User: A tryptophan stands near the C-terminal end of this target, a HEAT repeat domain-containing protein from Streptomyces, with arginines and a valine for company. I'd like to learn what a nanobody needs in order to hold that surface. Here are the sequences I'm starting from.

Target: MPLLDDPSGAVVREVAVTLAPSADRLPEAWLRDRLAADRPDHVRKASFRLLSAHRSMARLRCFLDLLDDRDPTLRAAARASLARWAPSDAASAYRALPDEDRARLDTLLDRAAATVGERRVTVLRWYLQASR
Starting nanobody: EVQLQASGGGLVQAGGSLRLSCAASGSVLRITPAAWYRQSPGKERELVAKSAPDFIAYADSVKGRFTISNDAAKNTVDLQMNSLKPEDTAVYYCNAAIDAIVGGRTKLLNVWGQGTQVTVSS

Modelled complex:
């Protein structure tokens, strides 16, 4: 049963609202697949809601990926979410990432400065840093 | 030029206390958020305590024993270390994202202090 794949926007929104308190139990990859640019807008919005309630690194990846999204509403929401992103576990969670995932996140951070400014990226990197 | 100066390290017996201080110099508006890290020989540098506007976080190994605090009047970030154990022996480093005036403009700088040695004897 695809939980977010219903053609009804009201059904999908209700499912996402219901699942949000337990969003971190949903696989990040499953949610990211439903945020892909070719998915219907109501599915993408529901996936964004759930990813926004996920673990610290999943949230960060989601917001950074959406900075150049085709949907201006998601771009604006991602920018606002990055301004509030300040999890206490950021450094430990970042260090625990597989090398490939950490490298991809670093690339996203480098690109983000053009959209959110150097100051915001400096703050984000400060939260992530565990060593020089 | 903005610099952080860490001080307050030294030799102390187990069960004792030390207070580390990290002072910012230059044209500094504030030194928040800030953190203390430590590095023991042969190990990677690890986070000890982090102070940000919306939270304070501690490593599990120091929780309840160490307290990070900010003194806005002195532009310092302090680490009060109580109930010290030999395992706390390390070089301690402070780090902060500092709002400073550089070249007539406000900039946010990520600055590291030089380390201060803490040695806890049995």
């Amino acid at each position: 049963m695809p939980l977010l794949d219903d053609p009804s926007g009201a059904v999908v929104r209700e499912v996402a609202v219901t699942l949000a308190p337990s969003a971190d139990r949903l696989p990040e990859a499953w949610l990211r697949d439903r945020l892909a640019a070719d998915r219907p807008d109501h599915v993408r919005k529901a996936s964004f809601r759930l990813l926004s309630a996920h673990r610290s690194m999943a949230r960060l990846r989601c917001f950074l990926d959406l900075l150049d999204d085709r949907d201006p509403t998601l771009r604006a929401a991602a920018r606002a979410s990055l301004a509030r992103w300040a999890p206490s576990d950021a450094a430990s969670a970042y260090r625990a990432l597989p090398d490939e995932d950490r490298a991809r996140l670093d690339t996203l951070l480098d690109r983000a400065a053009a959209t959110v400014g150097e100051r915001r990226v400096t703050v984000l990197r400060w939260y992530l840093q565990a060593s020089r | 030029e903005v610099q952080l100066q860490a001080s307050g390290g030294g030799l102390v017996q187990a069960g004792g206390s030390l207070r580390l201080s990290c002072a910012a110099s230059g044209s500094v508006l504030r030194i928040t958020p800030a953190a203390w890290y430590r590095q023991s020989p042969g190990k990677e540098r690890e986070l000890v305590a982090k102070s940000a506007p919306d939270f304070i976080a501690y490593a599990d190994s120091v929780k309840g024993r160490f307290t990070i605090s900010n003194d806005a009047a002195k532009n310092t970030v302090d680490l009060q270390m109580n109930s010290l154990k030999p395992e706390d022996t390390a070089v301690y480093y402070c780090n902060a994202a500092i709002d400073a005036i550089v070249g007539g403009r406000t900039k946010l700088l990520n600055v590291w202090g030089q380390g201060t040695q803490v040695t806890v004897s049995s």

Model: That tryptophan is W126. Around it lie R95, R119, T122, V123 and Y127 on helices, and A86 to S88 and Q129 to R132 in loops. HEAT repeats are pairs of helices stacked side by side, so a binder meets helix faces and the loops joining them. Everything said here about binding, structures and outcomes alike, comes from computation, and nothing has been measured. Numbering runs straight along each chain, not by an antibody scheme. The starting nanobody has no predicted pose worth trusting, so its contacts are unknown for now. It serves as the first parent sequence.

User: Let me begin in the binder's CDR3, with D99→E. The charge stays and the side chain grows a little. What happens?

Model: What D99 touches can't be said without a reliable pose. The candidate ranks about level with the parent sequence, which stays in place. The pose remains uncertain with E99 too. Since both residues are acidic, a small effect is unsurprising, though that is only an inference.

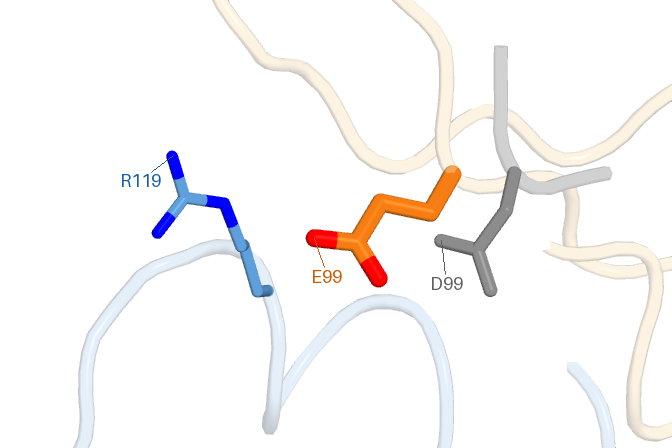
Close-up of D99→E near the target's R119, with the old side chain in gray, the new one in orange and the target's residues in blue. The close-ups each come from a single predicted structure, whose polar contacts are dashed; the text follows the consensus of the predictions, so the two can differ.

User: Now a bigger change: K50→V + A52→F in CDR2, plus N110→Y in CDR3. Does it help?

Model: The old contacts of all these residues are still unknown. This candidate ranks worse, so the parent sequence is kept. No trustworthy pose appears, and the swaps came together, so none can be blamed. One possibility is that losing the lysine's charge while adding two bulky rings suits the binder poorly.

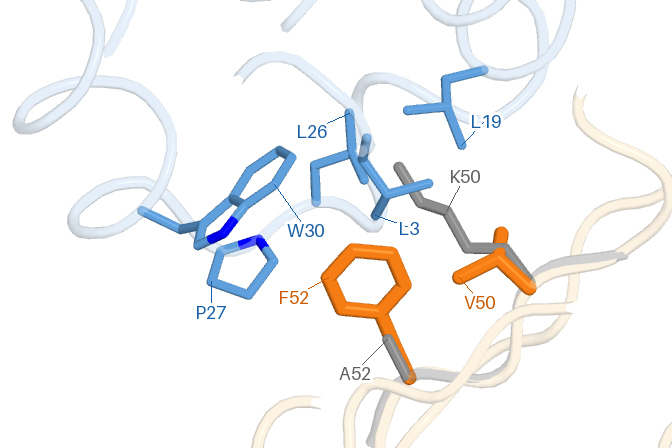
Close-up of K50→V and A52→F, with the old binder laid onto the new pose and the target's L3, L19, L26, P27 and W30 drawn.

User: What about R30→S + A34→P in CDR1, with L108→K in CDR3?

Model: Again there are no dependable contacts to start from. By the model, this candidate is less likely to bind, and the parent sequence carries on. The new residues have no reliable pose either. L108→K puts a positive charge on a binder facing an arginine-rich surface, which may hurt, but R30→S removes one and A34→P stiffens the loop, so the cause stays open.

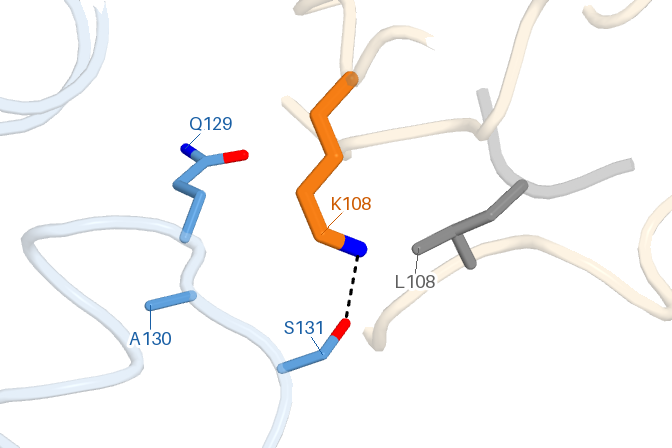
Close-up of L108→K, with the old binder laid onto the new pose and the target's Q129, A130 and S131 drawn.

User: And F55→H, alone, in CDR2?

Model: F55 has no established contact at this stage. The predicted effect is neutral, and the parent sequence is unchanged. H55 brings no confident pose. Both side chains are aromatic rings, so histidine may simply be a near stand-in.

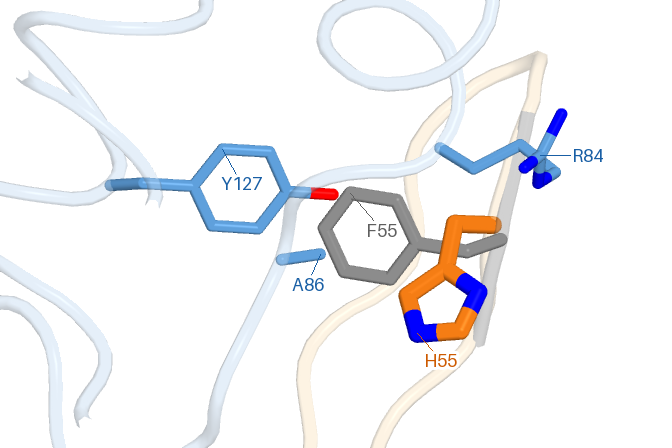
Close-up of F55→H, with the old binder laid onto the new pose and the target's R84, A86 and Y127 drawn.

User: Then A35→D, at the end of CDR1. It adds a negative charge, and the target has plenty of arginines.

Model: It's a sensible thing to wonder, though nothing reliable is known of what A35 touches. The candidate is inferior by the score, and the parent sequence stays. D35 has no confident pose, so the contacts don't explain the result. The position may not accept a charged, larger side chain.

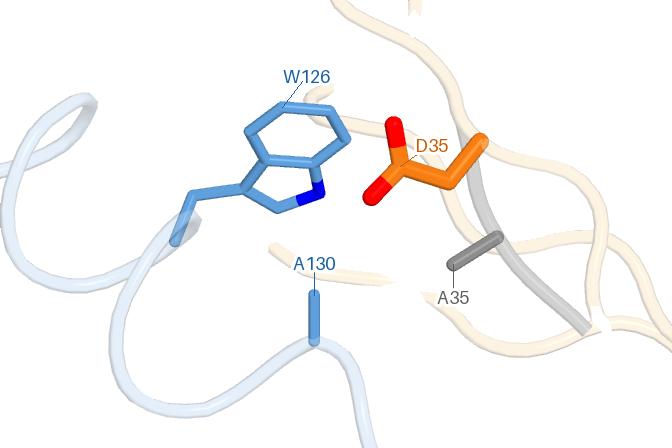
Close-up of A35→D, with the target's W126 and A130 drawn.

User: Back to CDR3 for L108→Q, which trades a greasy side chain for a polar one of similar length.

Model: L108's contacts are also unsettled here. The swap leaves the ranking about where it was, and the parent sequence remains. With no dependable pose before or after, this says little about what the position does once the binder is docked.

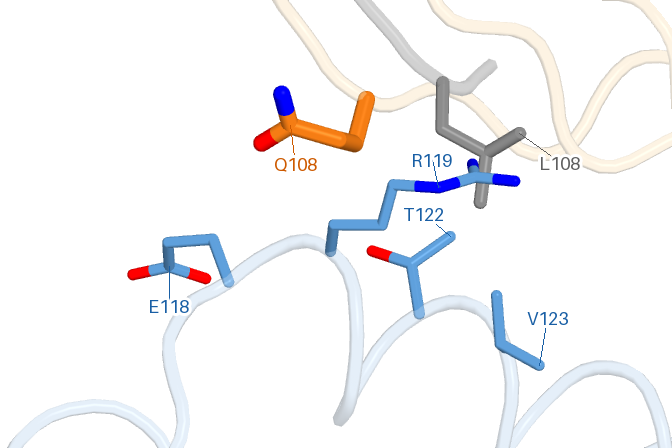
Close-up of L108→Q, with the target's E118, R119, T122 and V123 drawn.

User: Suppose F55→H is combined with A57→S in CDR2 and N110→Y in CDR3?

Model: None of the old residues has a trusted contact. The predicted effect is negative, and the parent sequence holds. The pose is still unreliable. F55→H was neutral alone, so suspicion falls on A57→S, N110→Y or the combination, without separating them.

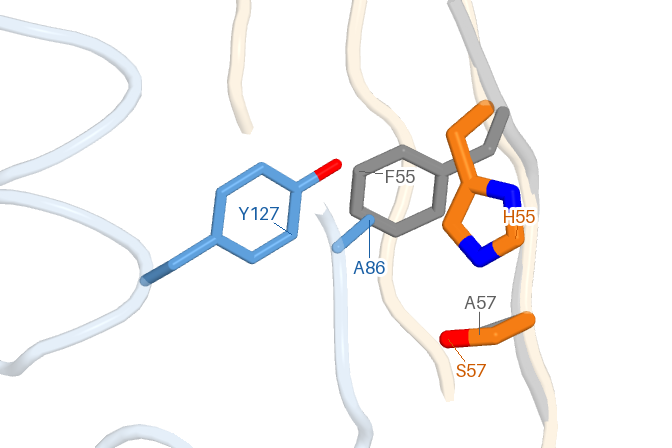
Close-up of F55→H and A57→S, with the old binder laid onto the new pose and the target's A86 and Y127 drawn.

User: Let me revisit position 35 with a greasy residue, A35→I.

Model: A35's surroundings are as uncertain as before. This candidate ranks worse as well, so alanine stays in the parent sequence. I35 has no confident pose. Aspartate and isoleucine differ in polarity but are both larger than alanine, so size is the likelier problem.

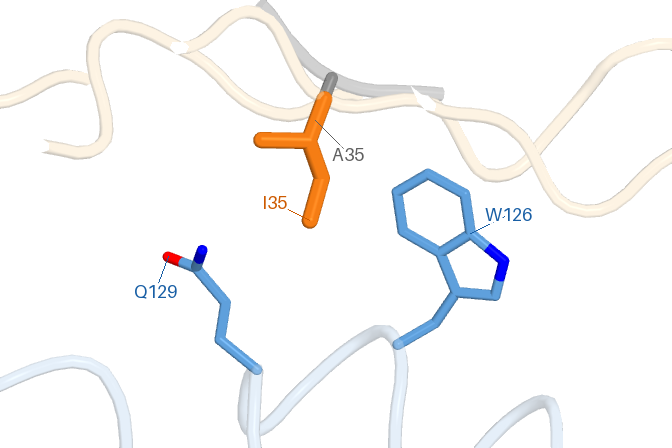
Close-up of A35→I, with the old binder laid onto the new pose and the target's W126 and Q129 drawn.

User: Next is P33→R in CDR1. Proline is rigid and arginine is long and charged, but the target is already rich in arginine.

Model: P33 has no known contact. The candidate is far superior by the score, and it becomes the new parent sequence. It also has a pose firm enough to read: R33 lies against V123 and W126, although it sits close to the like-charged R119. A long side chain can cover a valine and a tryptophan, and that probably outweighs the awkward charge.

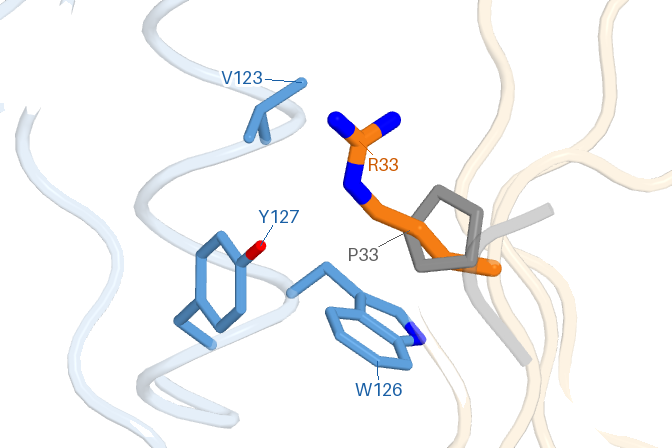
Close-up of P33→R, with the target's V123, W126 and Y127 drawn.

User: With a pose to work from, what does K50→L do?

Model: In the new parent sequence, K50 packs against W126 and its side chain hydrogen-bonds to the backbone of Y127. Replacing it makes the candidate far less likely to bind, by the model, so K50 is kept. The confident pose vanishes with L50. Leucine could still offer grease to W126, but it can't form the hydrogen bond, which is the likely loss.

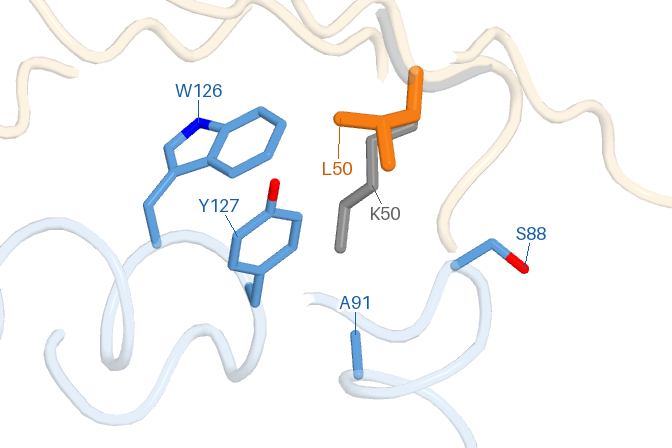
Close-up of K50→L, with the variant laid onto the earlier design's pose and the target's S88, A91, W126 and Y127 drawn.

User: Could a larger, aromatic residue do more in CDR3? I mean L108→Y.

Model: L108 packs on R119 and T122. The candidate ranks worse, and the parent sequence stays. Yet Y108 keeps both neighbors and adds V123, while the pose shifts: K50 now bonds to the backbone of W126, N110 bonds to Q129, and Y37 trades the side chain of Q129 for its backbone. The contacts don't account for the drop. Tyrosine's bulk may carry a cost they don't show.

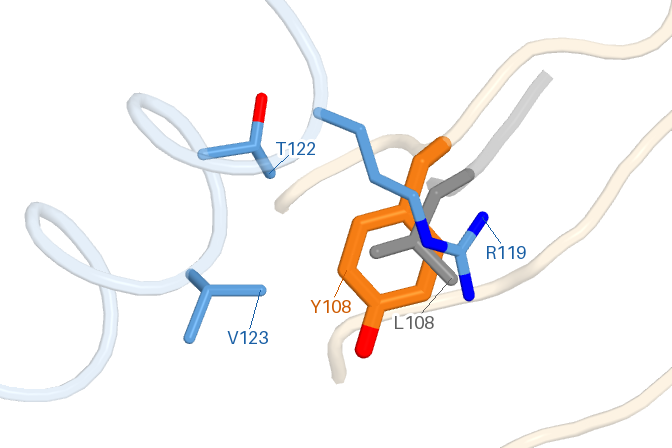
Close-up of L108→Y, with the target's R119, T122 and V123 drawn.

User: Now that F55 can be placed, try F55→L.

Model: F55 rests on A86, S88 and Y127. Even so, the predicted effect is close to nil, and the parent sequence is unchanged. L55 holds no steady contact with the target, and R33 now also comes near R120, another like charge. The phenylalanine's packing therefore seems to contribute little to the prediction.

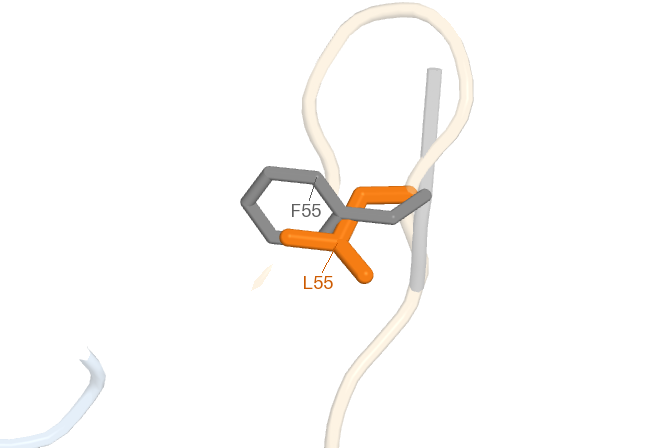
Close-up of F55→L, with the old binder laid onto the new pose and no target residue close enough to be drawn.

User: How about A34→M + K50→L + N110→S, spread over all three CDRs?

Model: A34 only grazes W126, K50 has the packing and hydrogen bond described above, and N110 lightly meets T122, R125 and W126. The candidate ranks far worse and is set aside. Its confident pose is gone. K50→L did the same alone, so it is enough to explain the fall; what the other swaps add can't be told.

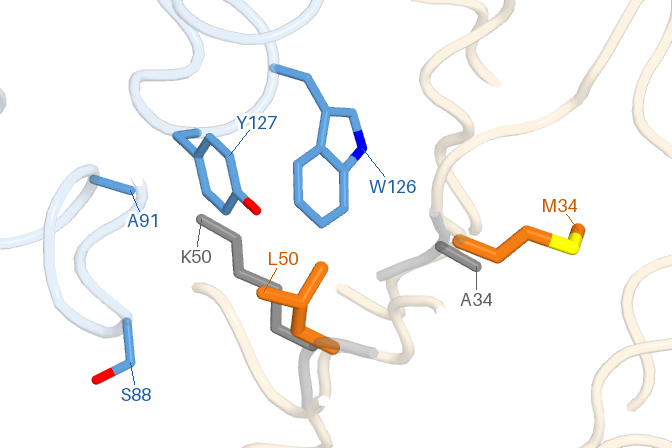
Close-up of K50→L and A34→M, with the variant laid onto the earlier design's pose and the target's S88, A91, W126 and Y127 drawn.

User: Then R33→H + A34→V in CDR1, with A97→L in CDR3. Doesn't that give up the arginine that helped?

Model: It does. R33 covers V123 and W126 but crowds R119, A34 grazes W126, and A97 packs on W126. The candidate is superior by the score and becomes the parent sequence. H33 keeps V123 and W126 without the reported charge clash, V34 still only grazes W126, and L97 reaches T122 and V123 as well as W126. Nearby, Y37 now bonds to the backbone of Q129 and packs on A130, and R45 packs on S131. Less repulsion and more greasy contact fit the gain, but the swaps aren't separated.

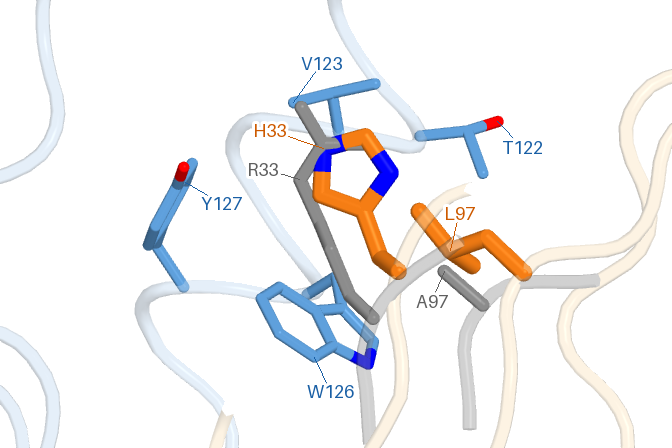
Close-up of R33→H and A97→L, with the target's T122, V123, W126 and Y127 drawn.

User: Let me aim a negative charge at R119: L108→E, together with T32→Y + H33→N.

Model: L108 packs on R119 and T122, H33 on V123 and W126, and T32 barely meets R119. The predicted effect is strongly negative, so the parent sequence stays. E108 does form a salt bridge with R119, but it loses T122; N33 loses V123, and Y32 gains nothing notable. The new charge pair probably doesn't repay the lost packing, though no single swap can be held responsible.

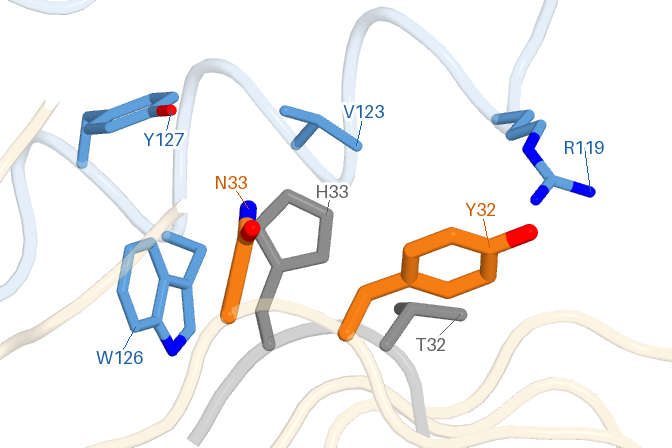
Close-up of H33→N and T32→Y, with the target's R119, V123, W126 and Y127 drawn.

User: And H33→L + S51→Y + N110→Y, which is greasier and more aromatic?

Model: H33 covers V123 and W126, S51 only brushes W126, and N110 hydrogen-bonds to Q129. This candidate is far inferior by the score, and the parent sequence remains. L33 keeps W126 but not V123, Y51 changes little, and Y110 packs on R125 and W126 in place of the bond to Q129. Y37 returns to the side chain of Q129, losing A130, and R45 loses S131. Extra ring contact seems a poor trade for these losses, but the swaps share the blame.

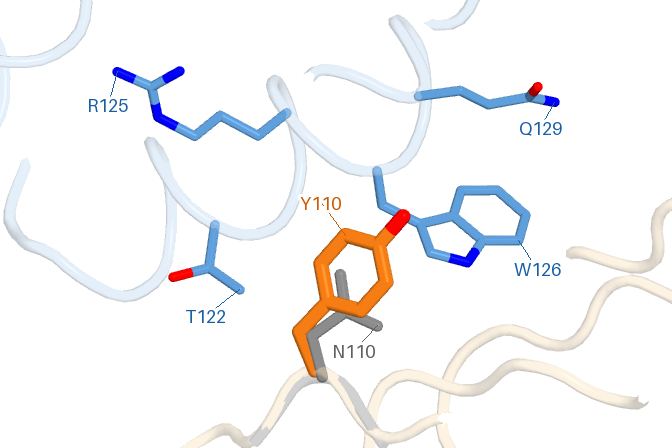
Close-up of N110→Y, with the target's T122, R125, W126 and Q129 drawn.

User: What does D54→G do in CDR2?

Model: D54 has no steady contact with the target. The candidate ranks about the same, and the parent sequence is kept. G54 makes no steady contact either, so a flat result fits.

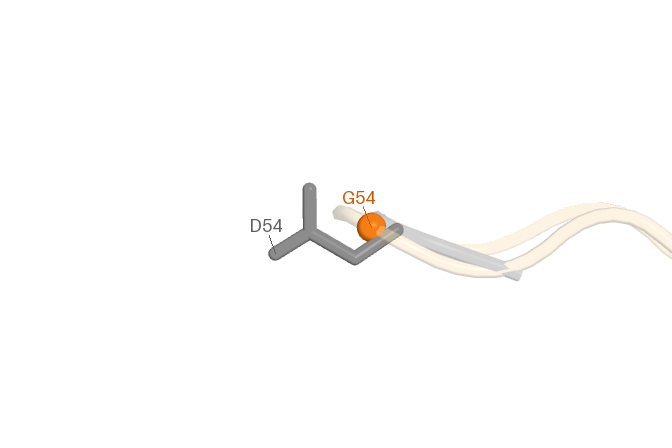
Close-up of D54→G, with no target residue close enough to be drawn.

User: And R105→S, in CDR3?

Model: R105 also lacks a steady contact. By the model, the candidate is neither more nor less likely to bind, and the parent sequence stands. S105 touches nothing steadily, which again suits the lack of change.

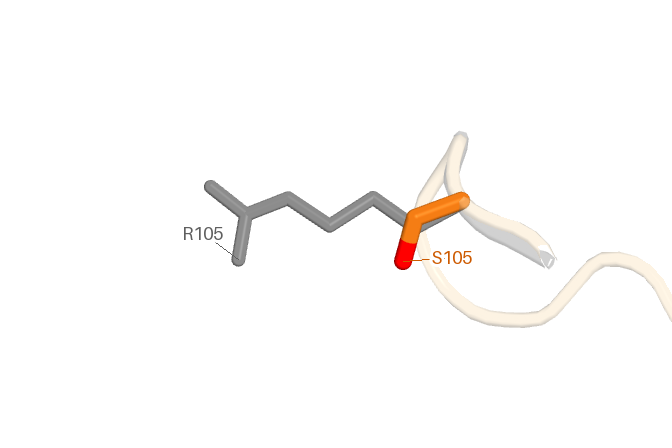
Close-up of R105→S, with no target residue close enough to be drawn.

User: So which design comes out on top, and what does it look like?

Model: It is the parent sequence that carries H33, V34 and L97. It ranks far above the starting nanobody, with a predicted interface of moderate confidence.

Final nanobody: EVQLQASGGGLVQAGGSLRLSCAASGSVLRITHVAWYRQSPGKERELVAKSAPDFIAYADSVKGRFTISNDAAKNTVDLQMNSLKPEDTAVYYCNALIDAIVGGRTKLLNVWGQGTQVTVSS

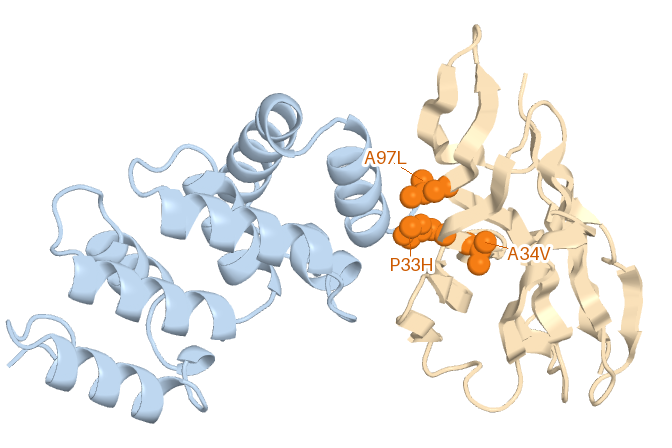
The whole final complex, with the target in pale blue, the binder in pale orange and the side chains that differ from the start as orange spheres.

User: What, then, does this target want from a binder?

Model: The predictions favor a binder built around W126. Position 33 should cover W126 and V123: arginine far outdid proline, and histidine did better still, though alongside other swaps. Asparagine and leucine there appeared only in losing groups, and both lost V123.

Position 50 wants lysine, which packs on W126 and hydrogen-bonds to the backbone of W126 and Y127. Leucine alone cost the pose. At 97, leucine adds greasy cover over T122, V123 and W126, though its benefit was never isolated.

Position 108 favors leucine against R119 and T122. Tyrosine was worse alone, lysine and glutamate fell in groups, and glutamine was neutral only before there was a pose to trust. Asparagine at 110 bonds to Q129 and looks worth keeping; tyrosine and serine there appeared only in losing groups.

For the arginines, acids are the natural partners: D99 pairs with R119 and E44 with R95. Glutamate at 99 was neutral, but that too was before a reliable pose. Y37, R45 and W112 hold the loop from Q129 to R132, and none was tested.

Avoid enlarging A35, and don't trade packing around W126 for one more charge pair. Positions 54 and 105 look free to vary, and 55 tolerates change despite its contacts. Whether any of this holds in a real complex is still unknown.